Nanobody design against a macro domain-containing protein

The nanobody covers a surface of a Pseudomonadota macro domain-containing protein that is made mostly of loops. These present a tryptophan, a phenylalanine and several other nonpolar residues, beside a helix that carries both a positive and a negative charge.

Target sequence: MSTPEIIFVFGSNVNGFHAGGAARYALDHYGAIWGAGYGLQGNAYAIPTMDHEMQTLSVDAIADHVAEFISFARERQQMSFLVTAIGCGIAGHDPADIGPLFAGVPENVFLSGKLTAALR

Starting nanobody sequence: QVKLQESGGGLVQPGESLTLSCAVSVRNFSELSLGWYRQAPGKQREMVASILDDGSTHYLDSVKGRFTVSRDNTKNTVKLQMNSLKPEDTAIYYCNAVDYRRGRLTLYWGQGTQVTVSS

Co-folded model of the target and the binder:
């Protein structure tokens, strides 16, 4: 297997029940850990977008987790982070509300087209 | 309505074994991901062992090699075999089911069963 330099960044629930969508893809293909709701796990990084009762987190709460992710990514320039449109699937946020949270990301963070379009 | 009923808890001495069982009243049992969580007084609830809809298993590091999760899709049960029990395993153990359908994730929890390991 190649070295784990590509990190798949996905939206999670805080319980870490990676049962479907991008979270299930991360579980099956990037070593995400069942029961781990945030942070680096295998070759994946979980940004919580839903709480322990499966209710959507506010944009402000997601912003706190995104800020933590950005700090993490800045310290790890040897990794490349592929960011999905977190919070925009079952969590239901508009990309226009989520995209600005990623303004000013370091060069090793690559945003999905949905999030990049929302930054304009 | 989905109901989860745990059984098998009790008081044991260190080094002994217990088997927890959870009966799940649902038609789509084989499609659920199932697990055992525990909570000791004053601590946060933690995942102990899970067995997913695809049969894969996941364990808390401190119980690996001592605990085994299994499921019986014909009896709609999930079990936790707990060997070499330690005082640190003392907690209320909860059965959990995760149902992902039509883009929605639904959680079900049992009422819990007490496991006490006293020296």
């Amino acid at each position: 297997m190649s070295t784990p330099e590509i990190i798949f960044v996905f939206g999670s629930n805080v319980n870490g029940f990676h049962a479907g969508g991008a979270a299930r893809y991360a579980l099956d293909h990037y070593g995400a850990i069942w029961g781990a709701g945030y942070g680096l796990q295998g070759n994946a990084y979980a940004i919580p977008t839903m709480d322990h009762e499966m209710q959507t987190l506010s944009v402000d709460a997601i912003a706190d987790h995104v800020a933590e992710f950005i700090s993490f990514a800045r310290e790890r320039q040897q990794m490349s982070f592929l960011v999905t449109a977190i919070g925009c699937g079952i969590a239901g946020h508009d990309p226009a509300d989520i995209g600005p949270l990623f303004a000013g990301v370091p060069e090793n963070v690559f945003l999905s087209g949905k999030l990049t379009a929302a930054l304009r | 309505q989905v109901k989860l009923q745990e059984s098998g808890g009790g008081l044991v001495q260190p080094g002994e074994s217990l088997t927890l069982s959870c009966a799940v009243s649902v038609r789509n049992f084989s499609e659920l991901s199932l697990g055992w969580y525990r909570q000791a007084p004053g601590k946060q609830r933690e995942m102990v062992a899970s067995i997913l809809d695809d049969g894969s298993t996941h364990y808390l590091d401190s119980v690996k090699g001592r605990f085994t999760v299994s499921r019986d899709n014909t009896k709609n049960t999930v079990k936790l075999q707990m060997n070499s029990l330690k005082p640190e395993d003392t907690a209320i153990y909860y059965c959990n089911a995760v149902d992902y359908r039509r883009g929605r994730l639904t959680l079900y929890w049992g009422q819990g069963t007490q496991v006490t390991v006293s020296s």

All structures and binding outcomes here are computational predictions, and none has been measured. Numbering is sequential along each chain and follows no antibody scheme.

In the starting model, the binder's CDR2 surrounds target Trp34 and pairs two aspartates with target Arg24. CDR3 lies across target Phe17, Ala19, Gly20 and Met54, while framework residues Tyr37 and Trp109 also meet Phe17. Each candidate makes substitutions in the binder, starting from the best design so far, and is compared with that design.

Candidate 1. Leu105 to Gly removes a CDR3 side chain that rests on target Ala19 and Met54. Upon this substitution, the complex is predicted to form far less readily. No reliable pose emerges, probably because glycine gives up nonpolar contact and makes the loop more flexible.

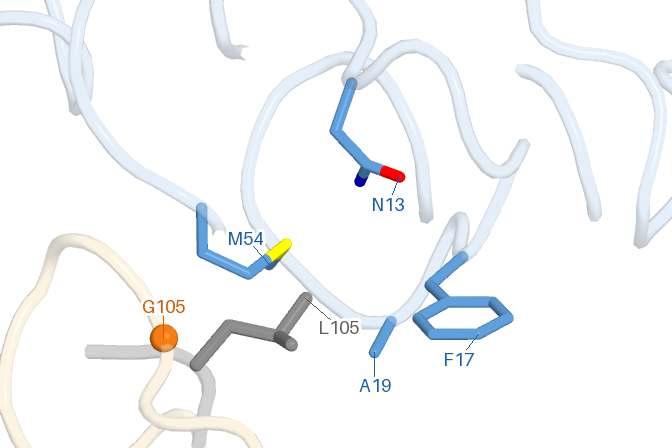
Leu105 to Gly near target Phe17, Ala19 and Met54, with the old side chain in gray, the new residue in orange and the target's residues in blue. Dashes in these pictures mark polar contacts in a single prediction; the discussion ignores those that don't recur across predictions.

Candidate 2. Leu52 to Gly changes a CDR2 residue that lies against target Trp34. It is worth a look because it severely impairs predicted binding. The binder cannot be placed with confidence, which suggests that the indole ring needs a nonpolar neighbor here.

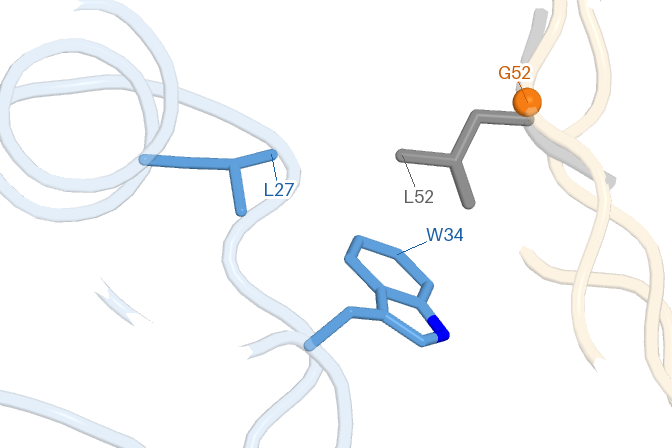
Leu52 to Gly, laid onto the earlier design's pose, with target Leu27 and Trp34.

Candidate 3. Asp54 to Phe replaces a CDR2 carboxylate that forms a salt bridge with target Arg24 but sits near the like charge of target Asp28. Judged against the best design so far, it confers greatly diminished predicted binding. The pose becomes uncertain, so losing the salt bridge and adding a bulky ring may outweigh any relief from repulsion.

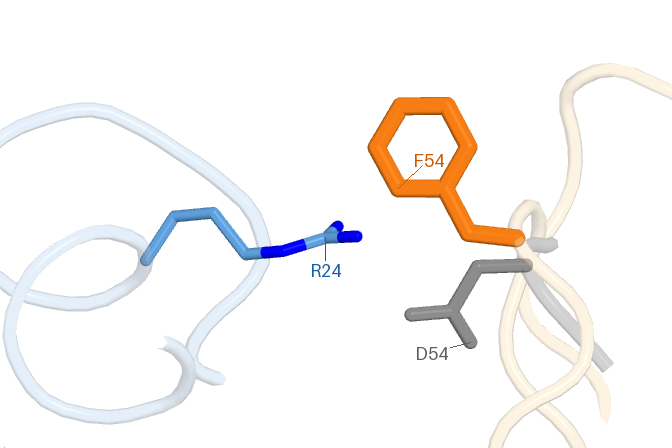
Asp54 to Phe with target Arg24.

Candidate 4. Gly103 to Glu adds a charge where CDR3 only grazes target Ile90. Think of it as roughly neutral for predicted binding. The glutamate makes the same glancing contact and apparently finds no partner. The starting nanobody remains the best design so far.

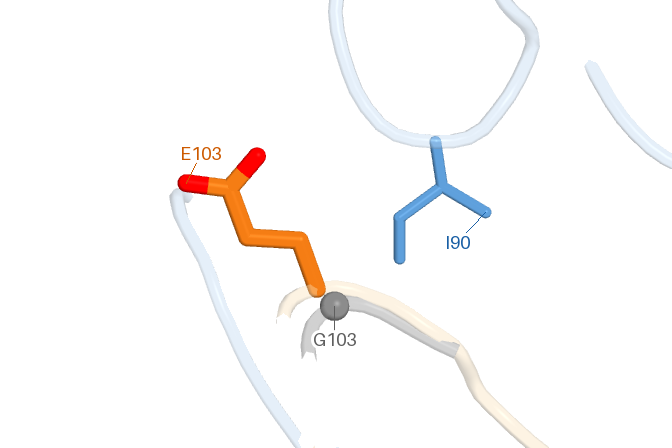
Gly103 to Glu with target Ile90.

Candidate 5. Ser56 to Arg lengthens a CDR2 residue that has no consistent contact with the target. It leaves the binder's predicted hold tighter and is carried forward. The arginine lies along target Leu27 and forms a salt bridge with Asp28. These gains seem to outweigh both its closeness to the positive target Arg24 and the loss of contact between binder Trp109 and target Phe17.

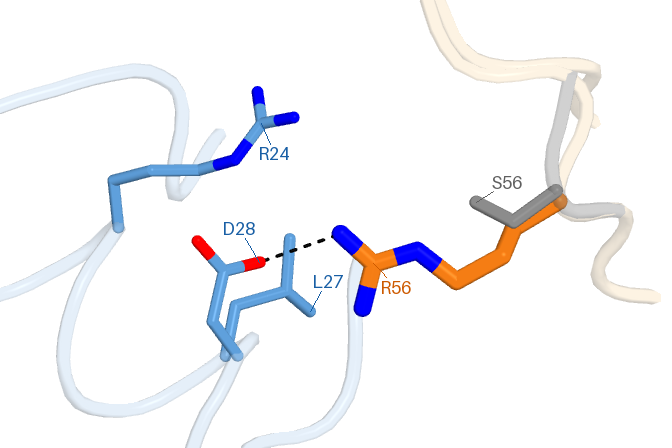
Ser56 to Arg with target Arg24, Leu27 and Asp28.

Candidate 6. Leu105 to Pro alters the CDR3 contact with target Ala19 and Met54. Upon this substitution, the modelled complex forms far less readily, and no dependable pose is found. Proline is nonpolar, but it probably lacks leucine's reach and may distort the loop.

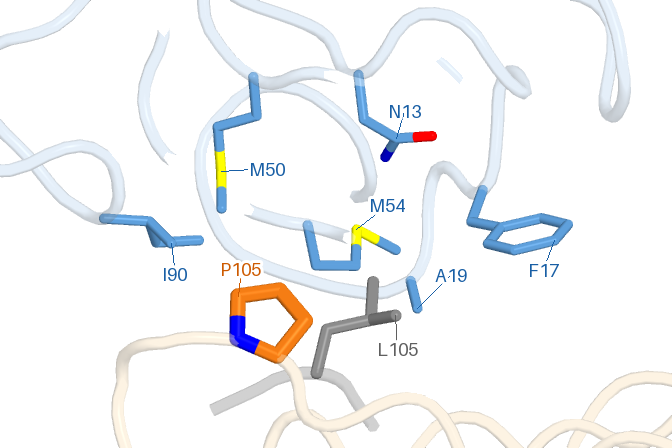
Leu105 to Pro with target Phe17, Ala19, Met54 and their neighbors.

Candidate 7. Gly103 to Gln puts a neutral amide at the CDR3 position that brushes target Ile90. It merits a look because it impairs predicted binding. The contact with Ile90 stays marginal, so the contacts do not explain why glutamine costs something when glutamate does not.

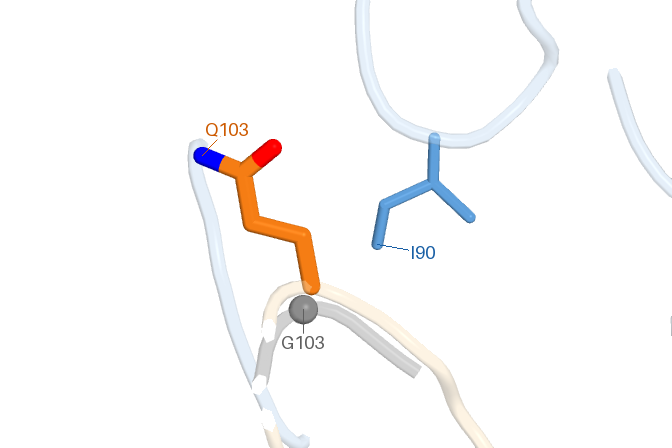
Gly103 to Gln with target Ile90.

Candidate 8. His58 to Tyr enlarges a CDR2 ring that sits against target Trp34. Judged against the best design so far, it confers improved predicted binding and is kept. The tyrosine covers target Ile33 as well as Trp34, and binder Arg56 gains a hydrogen bond to the backbone of target Leu27. Broader nonpolar contact and a better seated CDR2 are plausible reasons.

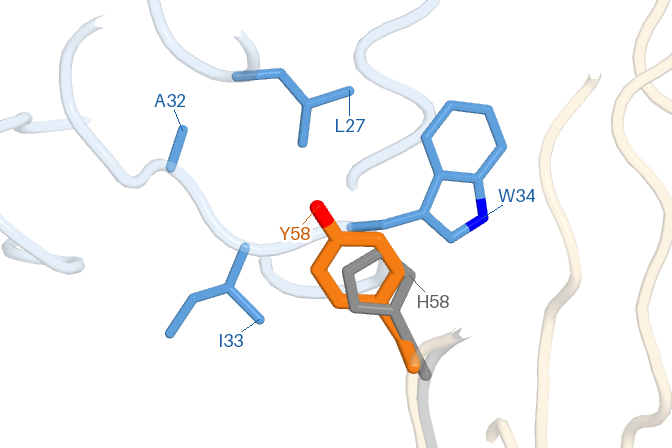
His58 to Tyr with target Leu27, Ala32, Ile33 and Trp34.

Candidate 9. Leu105 to Ile reshapes a CDR3 side chain that at this stage touches target Phe17, Ala19 and Met54. Think of it as about neutral for computed binding, so leucine stays. Isoleucine loses Phe17 but keeps Ala19 and Met54, suggesting that an aliphatic group of this size over those two residues is enough.

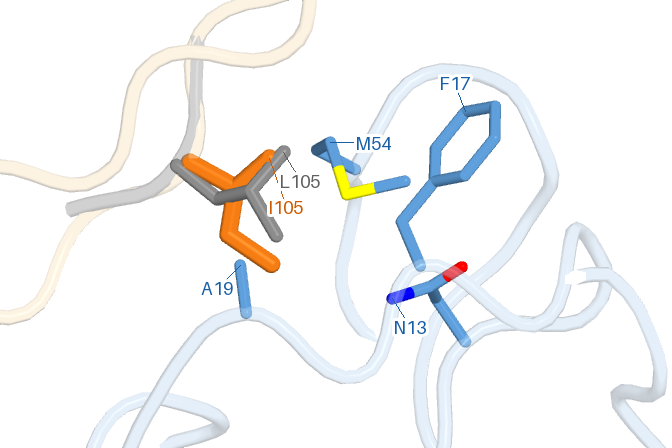
Leu105 to Ile with target Asn13, Phe17, Ala19 and Met54.

Candidate 10. Ser50 to Ala, Leu52 to Val and Leu105 to Ile come together. In CDR2, Ser50 hydrogen-bonds to target Trp34 and Leu52 leans on it, while Leu105 in CDR3 meets target Phe17, Ala19 and Met54. The combination leaves the predicted hold tighter, and all three substitutions are carried forward. Ala50 scarcely reaches Trp34, Val52 stays against it, and Ile105 keeps Ala19 and Met54. Binder framework residue Met47 gains contact with target Gly35. Smaller CDR2 side chains may let the surfaces settle closer, but no single substitution can take the credit.

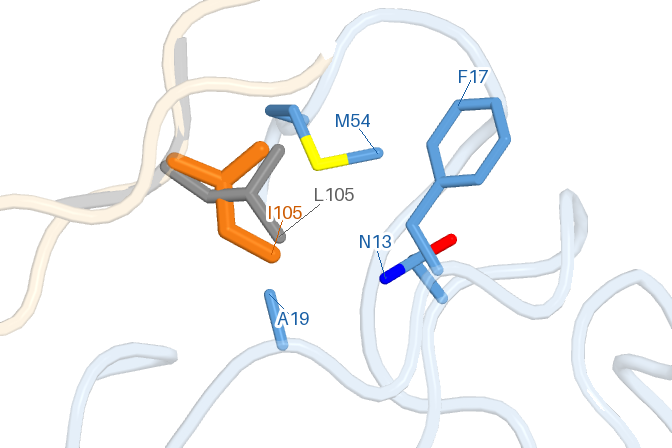
Leu105 to Ile, one of the three substitutions, with target Phe17, Ala19 and Met54.

Candidate 11. Ser33 to Phe enlarges a small CDR1 residue that touches target Trp34. Upon this substitution, the complex is expected to form less readily. The phenylalanine keeps Trp34 and also reaches target Ala19, so the contacts alone do not explain the loss. The ring may crowd a space better suited to serine.

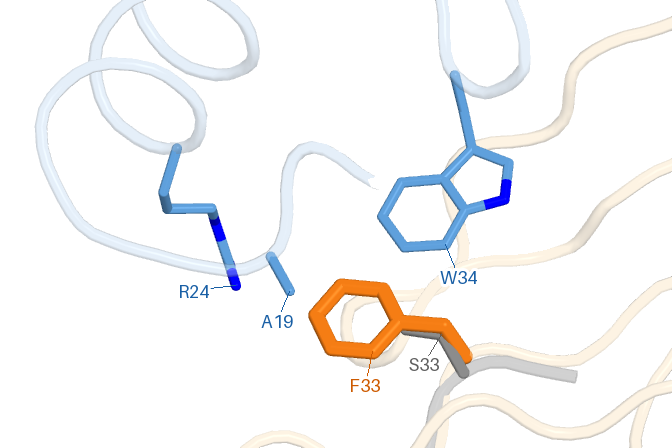
Ser33 to Phe with target Ala19, Arg24 and Trp34.

Candidate 12. Ser33 to Phe is combined with Ala50 to Ser and Leu107 to Ile. Ser33 touches target Trp34, Ala50 grazes it, and Leu107 in CDR3 spans target Phe17 and Met54. The set is worth a look because it impairs modelled binding. Phe33 meets target Ala19 and Trp34, Ser50 rests on Trp34, and Ile107 keeps only Phe17. Binder Met47 loses target Gly35, and binder Asp54 loses its salt bridge with target Arg24. These losses may contribute, although Phe33 is already unfavorable alone.

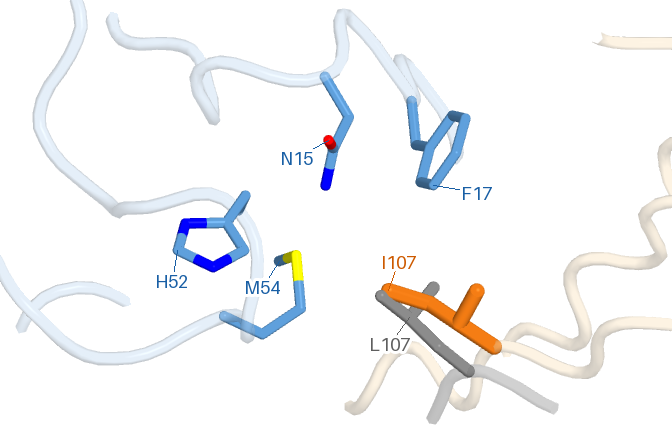
Leu107 to Ile with target Asn15, Phe17, His52 and Met54.

Candidate 13. Asp54 to Phe, Asn96 to Phe and Tyr100 to Asn alter two loops. Asp54 in CDR2 pairs with target Arg24 near Asp28. In CDR3, Asn96 brushes target Phe17 and Tyr100 covers target Ala19 and Gly20. Judged against the best design so far, the set confers greatly diminished predicted binding, with no trustworthy pose. Asp54 to Phe could be enough to cause this, given candidate 3, and the effects of the other two are unresolved.

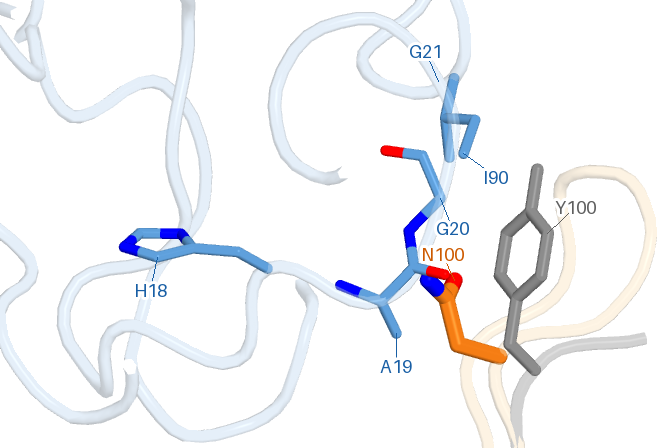
Tyr100 to Asn, laid onto the earlier design's pose, with target Ala19, Gly20 and their neighbors.

Candidate 14. Tyr100 to Leu replaces the CDR3 ring over target Ala19 and Gly20. Think of it as essentially neutral for predicted binding, so tyrosine stays. Leucine keeps only Ala19, which suggests that nonpolar contact there matters more than the ring or its reach to Gly20.

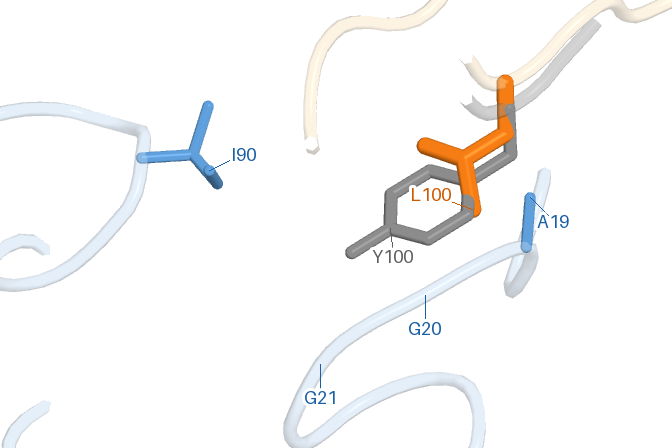
Tyr100 to Leu with target Ala19, Gly20, Gly21 and Ile90.

Candidate 15. Val52 to Ile adds a carbon to a CDR2 side chain lying against target Trp34. It leaves the predicted hold about as it is, and valine is retained. Isoleucine makes the same contact, so the position appears to tolerate modest differences among aliphatic side chains.

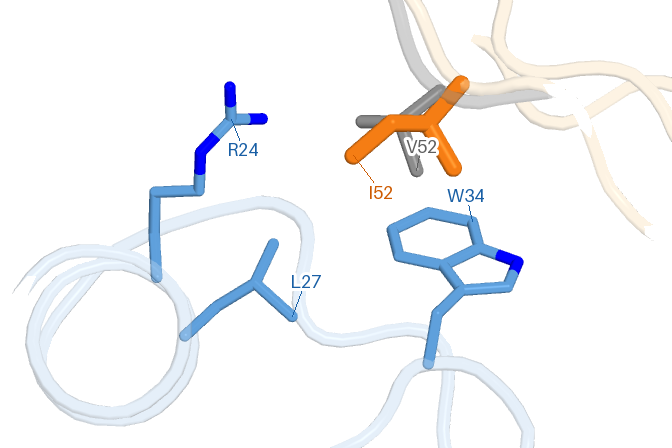
Val52 to Ile with target Arg24, Leu27 and Trp34.

Candidate 16. Ala50 to Gly, Asp53 to Tyr and Leu107 to Glu are made together. In CDR2, Ala50 grazes target Trp34 and Asp53 forms a salt bridge with target Arg24, while Leu107 in CDR3 rests on target Phe17 and Met54. Upon these substitutions, the complex is predicted to form far less readily. The binder takes a different pose, with Tyr53 lying against and hydrogen-bonding to target Asn15, Glu107 on target Ile33, and Gly50 hardly reaching Trp34. Losing a salt bridge while bringing charge to a nonpolar patch probably undermines the original pose, though the effects cannot be separated.

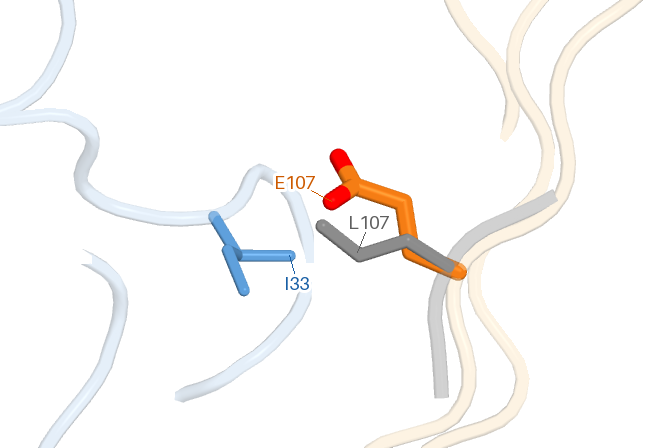
Leu107 to Glu, with the old binder laid onto the new pose, beside target Ile33.

The best design overall is candidate 10, which carries Ser50 to Ala, Leu52 to Val, Ser56 to Arg, His58 to Tyr and Leu105 to Ile. Its predicted binding is far better than that of the starting nanobody, and its interface is modelled with confidence.

Final nanobody sequence: QVKLQESGGGLVQPGESLTLSCAVSVRNFSELSLGWYRQAPGKQREMVAAIVDDGRTYYLDSVKGRFTVSRDNTKNTVKLQMNSLKPEDTAIYYCNAVDYRRGRITLYWGQGTQVTVSS

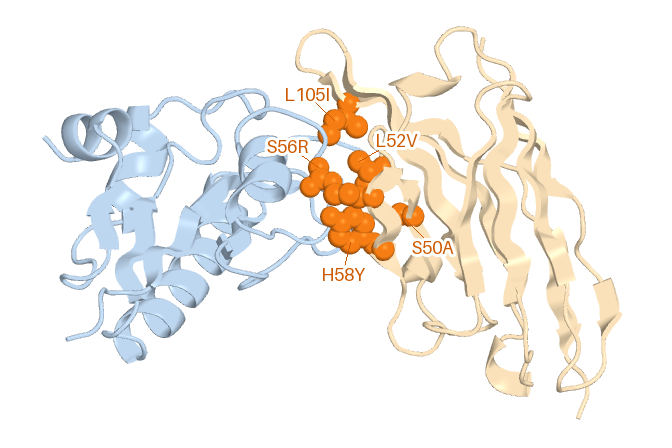
The whole final complex, with the target in pale blue, the binder in pale orange and the side chains that differ from the start as orange spheres.

Around target Trp34, the predictions favor close, largely nonpolar packing. Binder position 52 suits an aliphatic side chain, tyrosine at 58 extends the cover to target Ile33, and serine is preferred to phenylalanine at 33. Binder Met47 and Val98 complete this patch. Alanine at 50 is supported only as part of a combination.

Over target Phe17, Ala19 and Met54, they favor hydrophobic binder residues: leucine or isoleucine at 105 and tyrosine or leucine at 100, alongside the retained Tyr37 and Leu107. At the helix they favor complementary charges, with binder Asp53 and Asp54 facing target Arg24 and binder Arg56 reaching target Asp28.

The predictions argue against glycine at binder position 52, glycine or proline at 105, phenylalanine at 54 and glutamine at 103. They also disfavor the combination that removes the Asp53 salt bridge and puts a charge at 107.